User: How does this 66-residue minibinder sit on its target, an NADPH-dependent FMN reductase from Paenibacillaceae?

Target: MSHIVIISGSPTPGSRLNGVIQRVESKWIEQGIKISHIRVSELPAEALLHANFKDEKILDALALVESASGVVIASPVYKASFTGILKAFLDLFPQTGLKGKATLPLFIGGTIAHLLSLDYALKPILSVLGSRNILGGVYAIDQWVQRLDDGGFELSEELKERLDRSAEEMAEEITWIGIRSKEKIVIS

Starting design: SYREAEIRYQLRKLLFVEAFLKDIVKDYRRLYEEDPGKVPREALESVIRMWEDSKRRIEEFIRRNS

Model: The structures and binding outcomes here are all computed, not measured. The binder's first helix lies along the target, with Tyr9 against target Trp176 and Phe16 against target Arg165 and nearby glutamates. Farther along, Asp23, Lys26, Asp27 and Arg30 meet a charged patch, and Tyr28 and Leu31 reach a hydrophobic one.

User: Binder Asp23 forms salt bridges with target Arg162 and Arg165, and Lys26 with target Glu158. Should p.Asp23Asn/p.Lys26Ala go forward?

Model: No; predicted binding falls sharply, and no reliable pose emerges. Neutral side chains cannot form those salt bridges, a likely cause, though either substitution could be responsible.

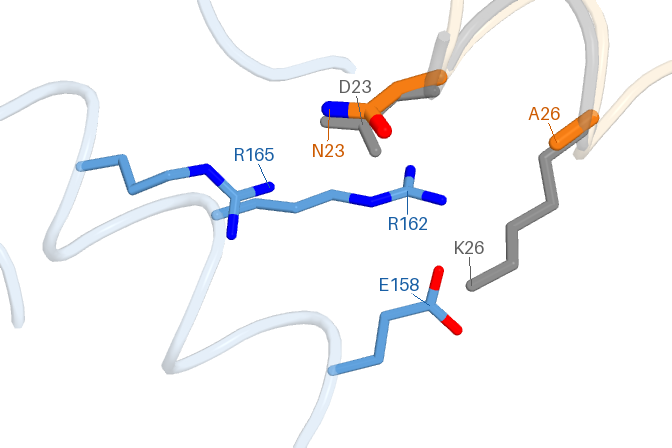
The p.Asp23Asn/p.Lys26Ala sites, with old side chains gray, new ones orange, and target Glu158, Arg162 and Arg165 blue. These views use one predicted model apiece and draw its polar contacts as dashes; some don't hold up in repeat predictions, and the text doesn't count them.

User: Tyr28 rests on target Leu116, and Leu31 on target Ile112 and Ala113. Predict the consequence of p.Tyr28Phe/p.Leu31Ile.

Model: Probably much weaker engagement, with no dependable pose. Both substitutions look conservative, but the lost hydroxyl or isoleucine's branching near the helix backbone may matter.

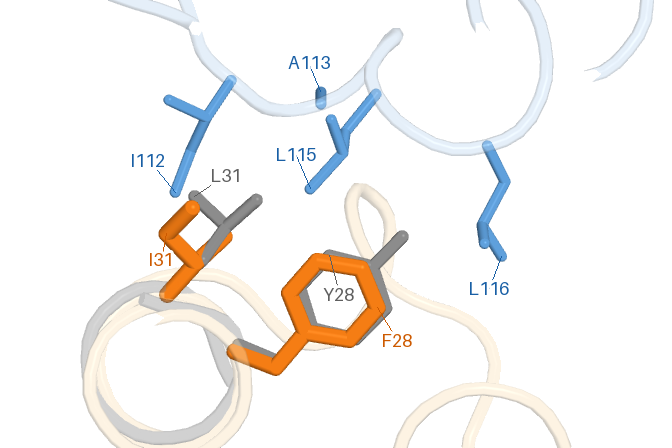
Mutant p.Tyr28Phe/p.Leu31Ile laid onto the parent pose, beside target Ile112, Ala113 and Leu116.

User: Phe20 lies against target Gly136. Might p.Phe20Asn/p.Leu31Ala, which also shortens that leucine, bind more poorly?

Model: No; it is predicted to bind far better, and becomes the parent sequence. Asn20 still meets target Gly136, while Ala31 only grazes target Ile112. Tyr28 now packs against that isoleucine and hydrogen-bonds to its backbone, and Asp27 reaches target Trp144. Smaller side chains may let the helix settle better, but neither substitution can take sole credit.

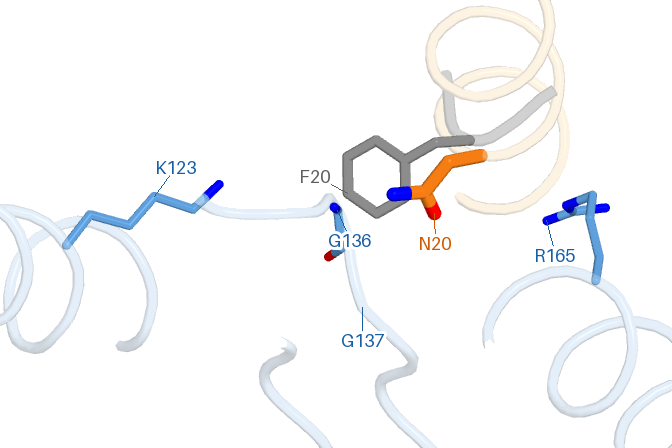
Substitution p.Phe20Asn near target Gly136, Gly137 and Arg165.

User: Tyr2 touches target Ile179 and Glu183; Tyr9 leans on target Trp176 and hydrogen-bonds to target Glu173. Tighter or looser after p.Tyr2Asn/p.Tyr9Lys?

Model: Much looser, by prediction, and the binder cannot be placed confidently. Losing both rings probably strips away the packing at this end of the helix.

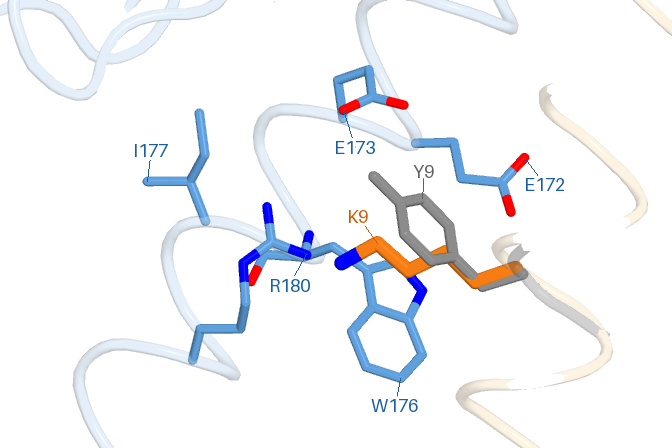
Substitution p.Tyr9Lys laid onto the parent pose, near target Glu173 and Trp176.

User: Ala5 touches target Trp176. Asp27 contacts the target's Ile112 and Trp144 and pairs with its Arg162, close to its Glu158. Is p.Ala5Arg/p.Asp27Glu worth keeping?

Model: No; it severely undermines modelled binding and leaves no trustworthy pose. Arginine may crowd target Trp176, or the longer glutamate may misplace its charge.

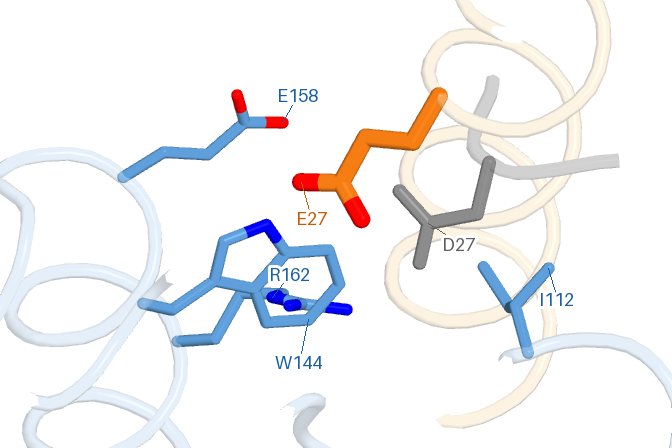
Substitution p.Asp27Glu among target Ile112, Trp144, Glu158 and Arg162.

User: Glu6 lies against target Trp176, while Leu15 makes no lasting target contact. What do you predict for p.Glu6Leu/p.Leu15Glu?

Model: Probably stronger engagement, so this becomes the parent sequence. Leu6 keeps the tryptophan contact, plausibly suiting the ring better than a carboxylate does, and Glu15 stays off the target; their contributions cannot be separated. Arg30 gains packing against target Ile112 and Trp144, and Glu34 hydrogen-bonds to target Thr111, although binder Ala5, Arg12 and Ile24 lose some packing.

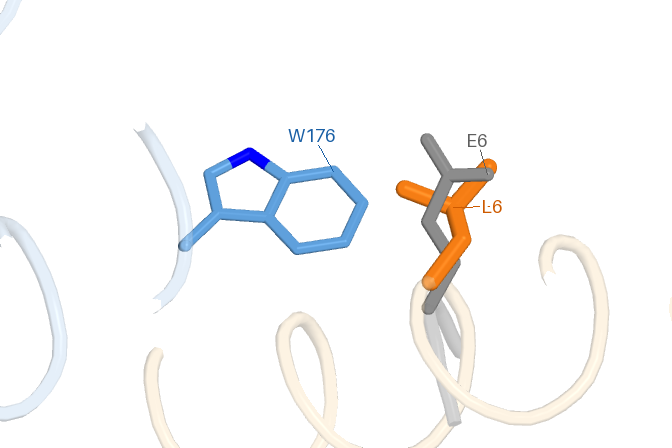
Substitution p.Glu6Leu beside target Trp176.

User: Lys26 pairs with target Glu158, and Ala31 grazes target Ile112. Might p.Lys26Arg/p.Ala31Leu weaken binding?

Model: No; similar binding is expected, and the parent stays. Arg26 keeps the salt bridge but approaches the like charge of target Arg162, while Leu31 regains target Ile112 and Ala113. Gains and costs may cancel.

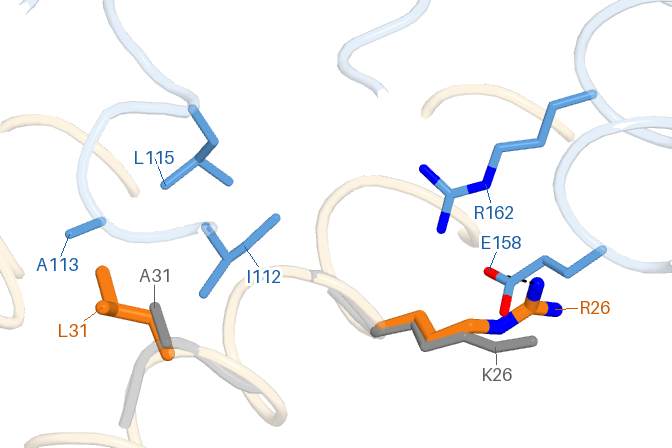
Mutant p.Lys26Arg/p.Ala31Leu with target Ile112, Ala113, Glu158 and Arg162.

User: Tyr9 engages target Glu173 and Trp176, and Lys26 has that salt bridge. Tighter or looser after p.Tyr9Ala/p.Lys26Leu?

Model: Far looser in the prediction. Ala9 still touches target Trp176 but loses target Glu173, and Leu26 merely brushes target Glu158 and Arg162. Removing a ring, a hydrogen bond and a salt bridge together probably explains the drop.

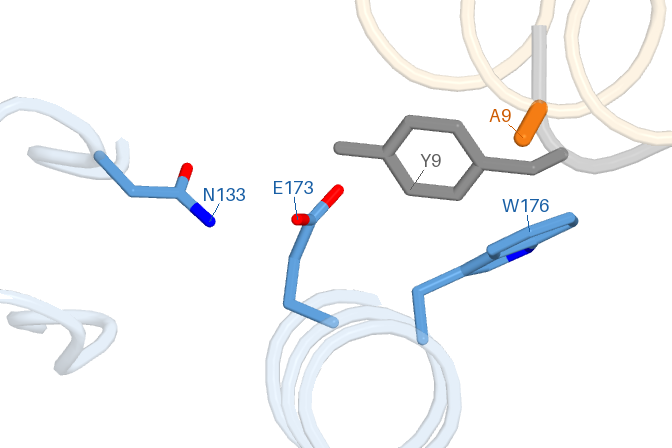
Substitution p.Tyr9Ala near target Asn133, Glu173 and Trp176.

User: Lys26 and Asp27 pair with target Glu158 and Arg162, respectively. Should p.Lys26Arg/p.Asp27Arg advance?

Model: No; computed binding is far worse, with no convincing pose. Since Arg26 is tolerated in another mutant, suspicion falls on Arg27, which would put a positive charge against target Arg162.

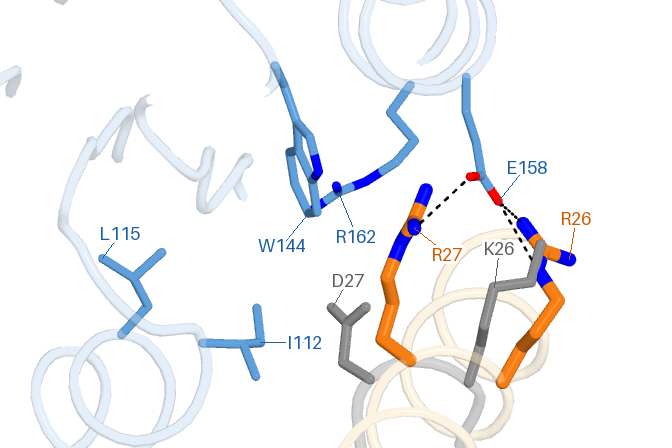
Mutant p.Lys26Arg/p.Asp27Arg with target Trp144, Glu158 and Arg162.

User: Glu34 hydrogen-bonds to target Thr111, and Leu44, on the binder's second helix, touches target Leu116. Predict the effect of p.Glu34Gln/p.Leu44His.

Model: Probably no change in engagement, so neither is kept. Gln34 preserves the hydrogen bond, suggesting it needs no charge, and His44 lies against target Leu115 and Leu116.

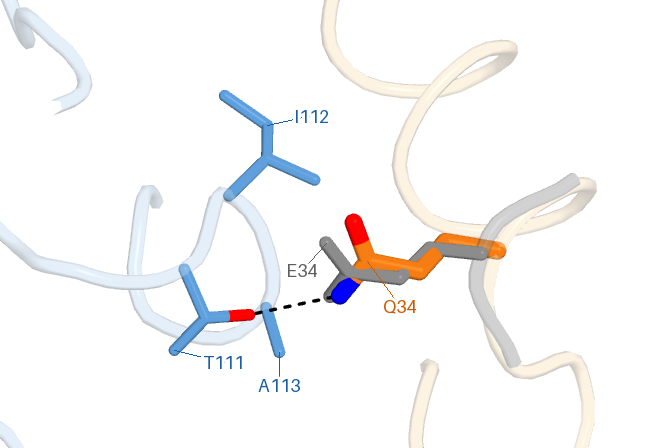
Substitution p.Glu34Gln beside target Thr111, Ile112 and Ala113.

User: Phe16 covers target Arg165, Glu168, Glu169 and Glu172, while Asn20 now only skims target Gly136, Gly137 and Glu169. Might p.Phe16Tyr/p.Asn20Glu bind more poorly?

Model: No; predicted binding is similar, and the parent stands. Tyr16 keeps most of the packing and hydrogen-bonds to target Glu172, while Glu20 makes only light contact. The retained ring may be what counts.

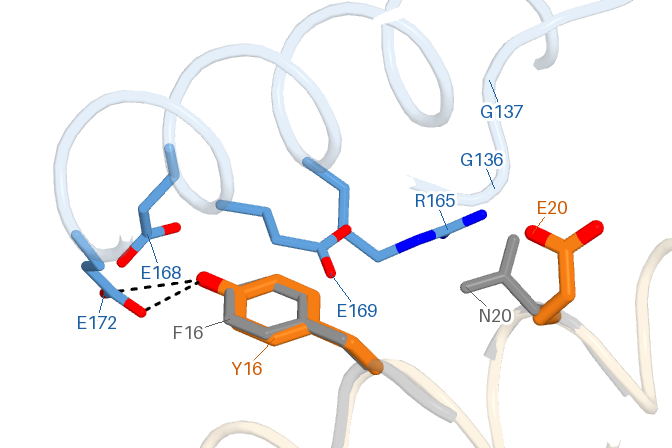
Mutant p.Phe16Tyr/p.Asn20Glu with target Gly136, Arg165, Glu169 and Glu172.

User: With Phe16 on that same patch and Ala31 just reaching target Ile112, is binding tighter or looser after p.Phe16Met/p.Ala31Asp?

Model: Much looser, as modelled. The pose shifts, Met16 keeps only target Arg165 and Glu169, and Arg12 loses its salt bridge to target Glu168. Asp31 presses against target Ile112. The missing ring, a charge on a hydrophobic surface, or both could be responsible.

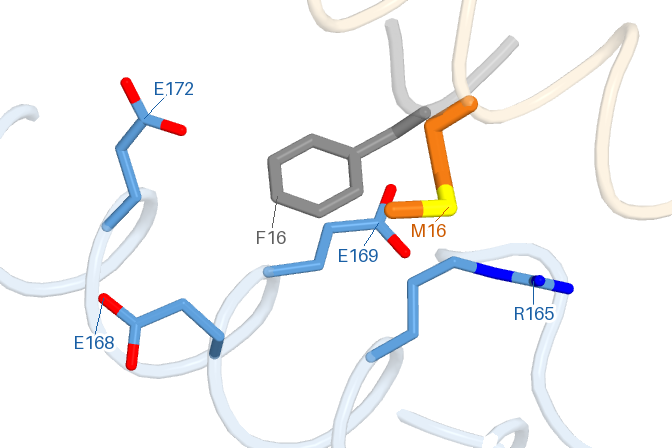
Substitution p.Phe16Met with target Arg165, Glu168, Glu169 and Glu172.

User: Tyr2 contacts target Trp176, Ile179 and Glu183; Val47, on the second helix, contacts target Leu116, Asp119 and Tyr120. Should p.Tyr2Phe/p.Val47Leu go forward?

Model: Optional; predicted binding is about the same, and the parent is retained. Phe2 keeps those contacts, so the hydroxyl seems dispensable. Leu47 touches only target Asp119, at no evident cost.

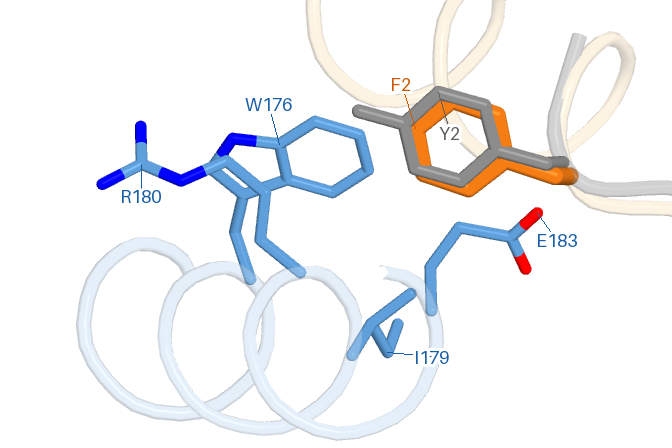
Substitution p.Tyr2Phe near target Trp176, Ile179 and Glu183.

User: Asp27 touches target Ile112 and pairs with target Arg162, while second-helix Trp51 rests on target Gly136. What follows from p.Asp27Tyr/p.Trp51Leu?

Model: Much weaker engagement is predicted. In a shifted pose, Tyr27 meets target Trp144 and Arg162 and hydrogen-bonds to target Glu158, but the salt bridge is gone. Leu51 makes no lasting target contact, and Arg30 loses its packing. The new contacts apparently cannot repay those losses.

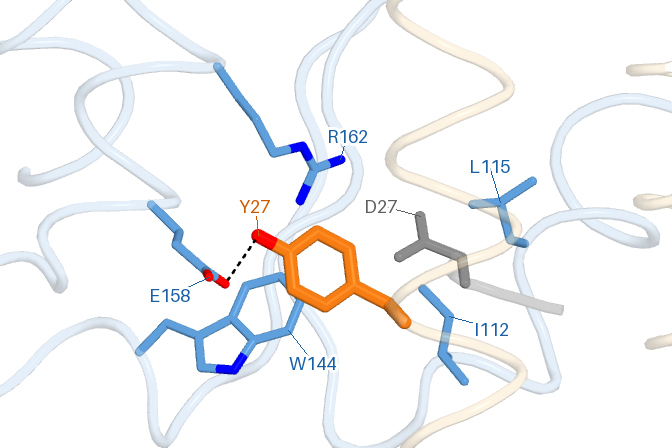
Substitution p.Asp27Tyr among target Ile112, Trp144, Glu158 and Arg162.

User: Leu21 has no steady contact with the target, and Val47 meets target Leu116, Asp119 and Tyr120. Might p.Leu21Phe/p.Val47Leu bind more poorly?

Model: Yes, far poorer binding is expected. Phe21 also stays off the target, and Leu47 keeps target Asp119 and Tyr120, so the contacts do not explain it. Since Leu47 is tolerated alongside Phe2, Phe21 may disturb the binder's own packing.

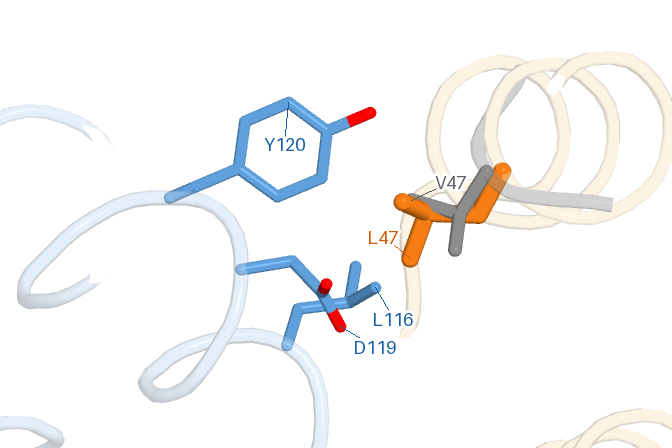
Substitution p.Val47Leu beside target Leu116, Asp119 and Tyr120.

User: Which design is best overall, and what does this target want?

Model: The best carries p.Glu6Leu/p.Leu15Glu/p.Phe20Asn/p.Leu31Ala. It is predicted to bind far better than the start, with a confidently modelled interface.

Final design: SYREALIRYQLRKLEFVEANLKDIVKDYRRAYEEDPGKVPREALESVIRMWEDSKRRIEEFIRRNS

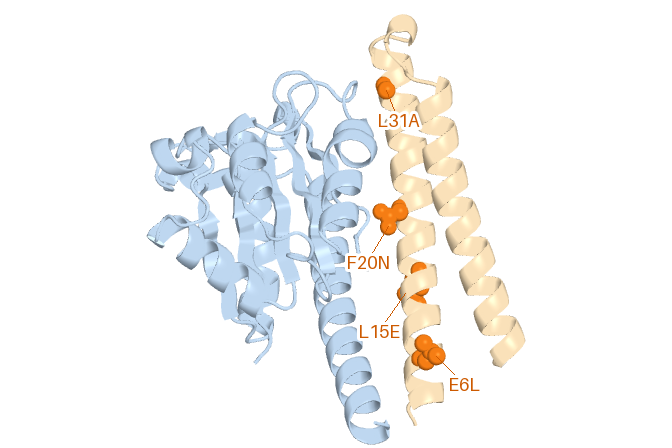
The final complex, with the target pale blue, the binder pale orange and side chains differing from the start as orange spheres.

The predictions favor a long helix matched to successive target patches, though paired substitutions make each position's role an inference. Around target Trp176, they favor aromatic rings at binder positions 2 and 9 and leucine at 6, accompanied by glutamate at 15. Position 16 suits phenylalanine or tyrosine. Binder Asp23 and Asp27 complement the target's Arg162 and Arg165 patch, while a positive residue at 26 joins Arg30 opposite target Glu158.

Asparagine at 20 with alanine at 31 is favored over the bulkier starting pair, and Tyr28 is best retained. Position 34 takes glutamate or glutamine for its hydrogen bond, and the second helix adds packing through 44, 47 and Trp51. The predictions argue against stripping the rings at 2, 9, 16 or 51, neutralizing the central salt bridges, replacing Asp27 even with glutamate, putting an acid at 31, or enlarging Leu21.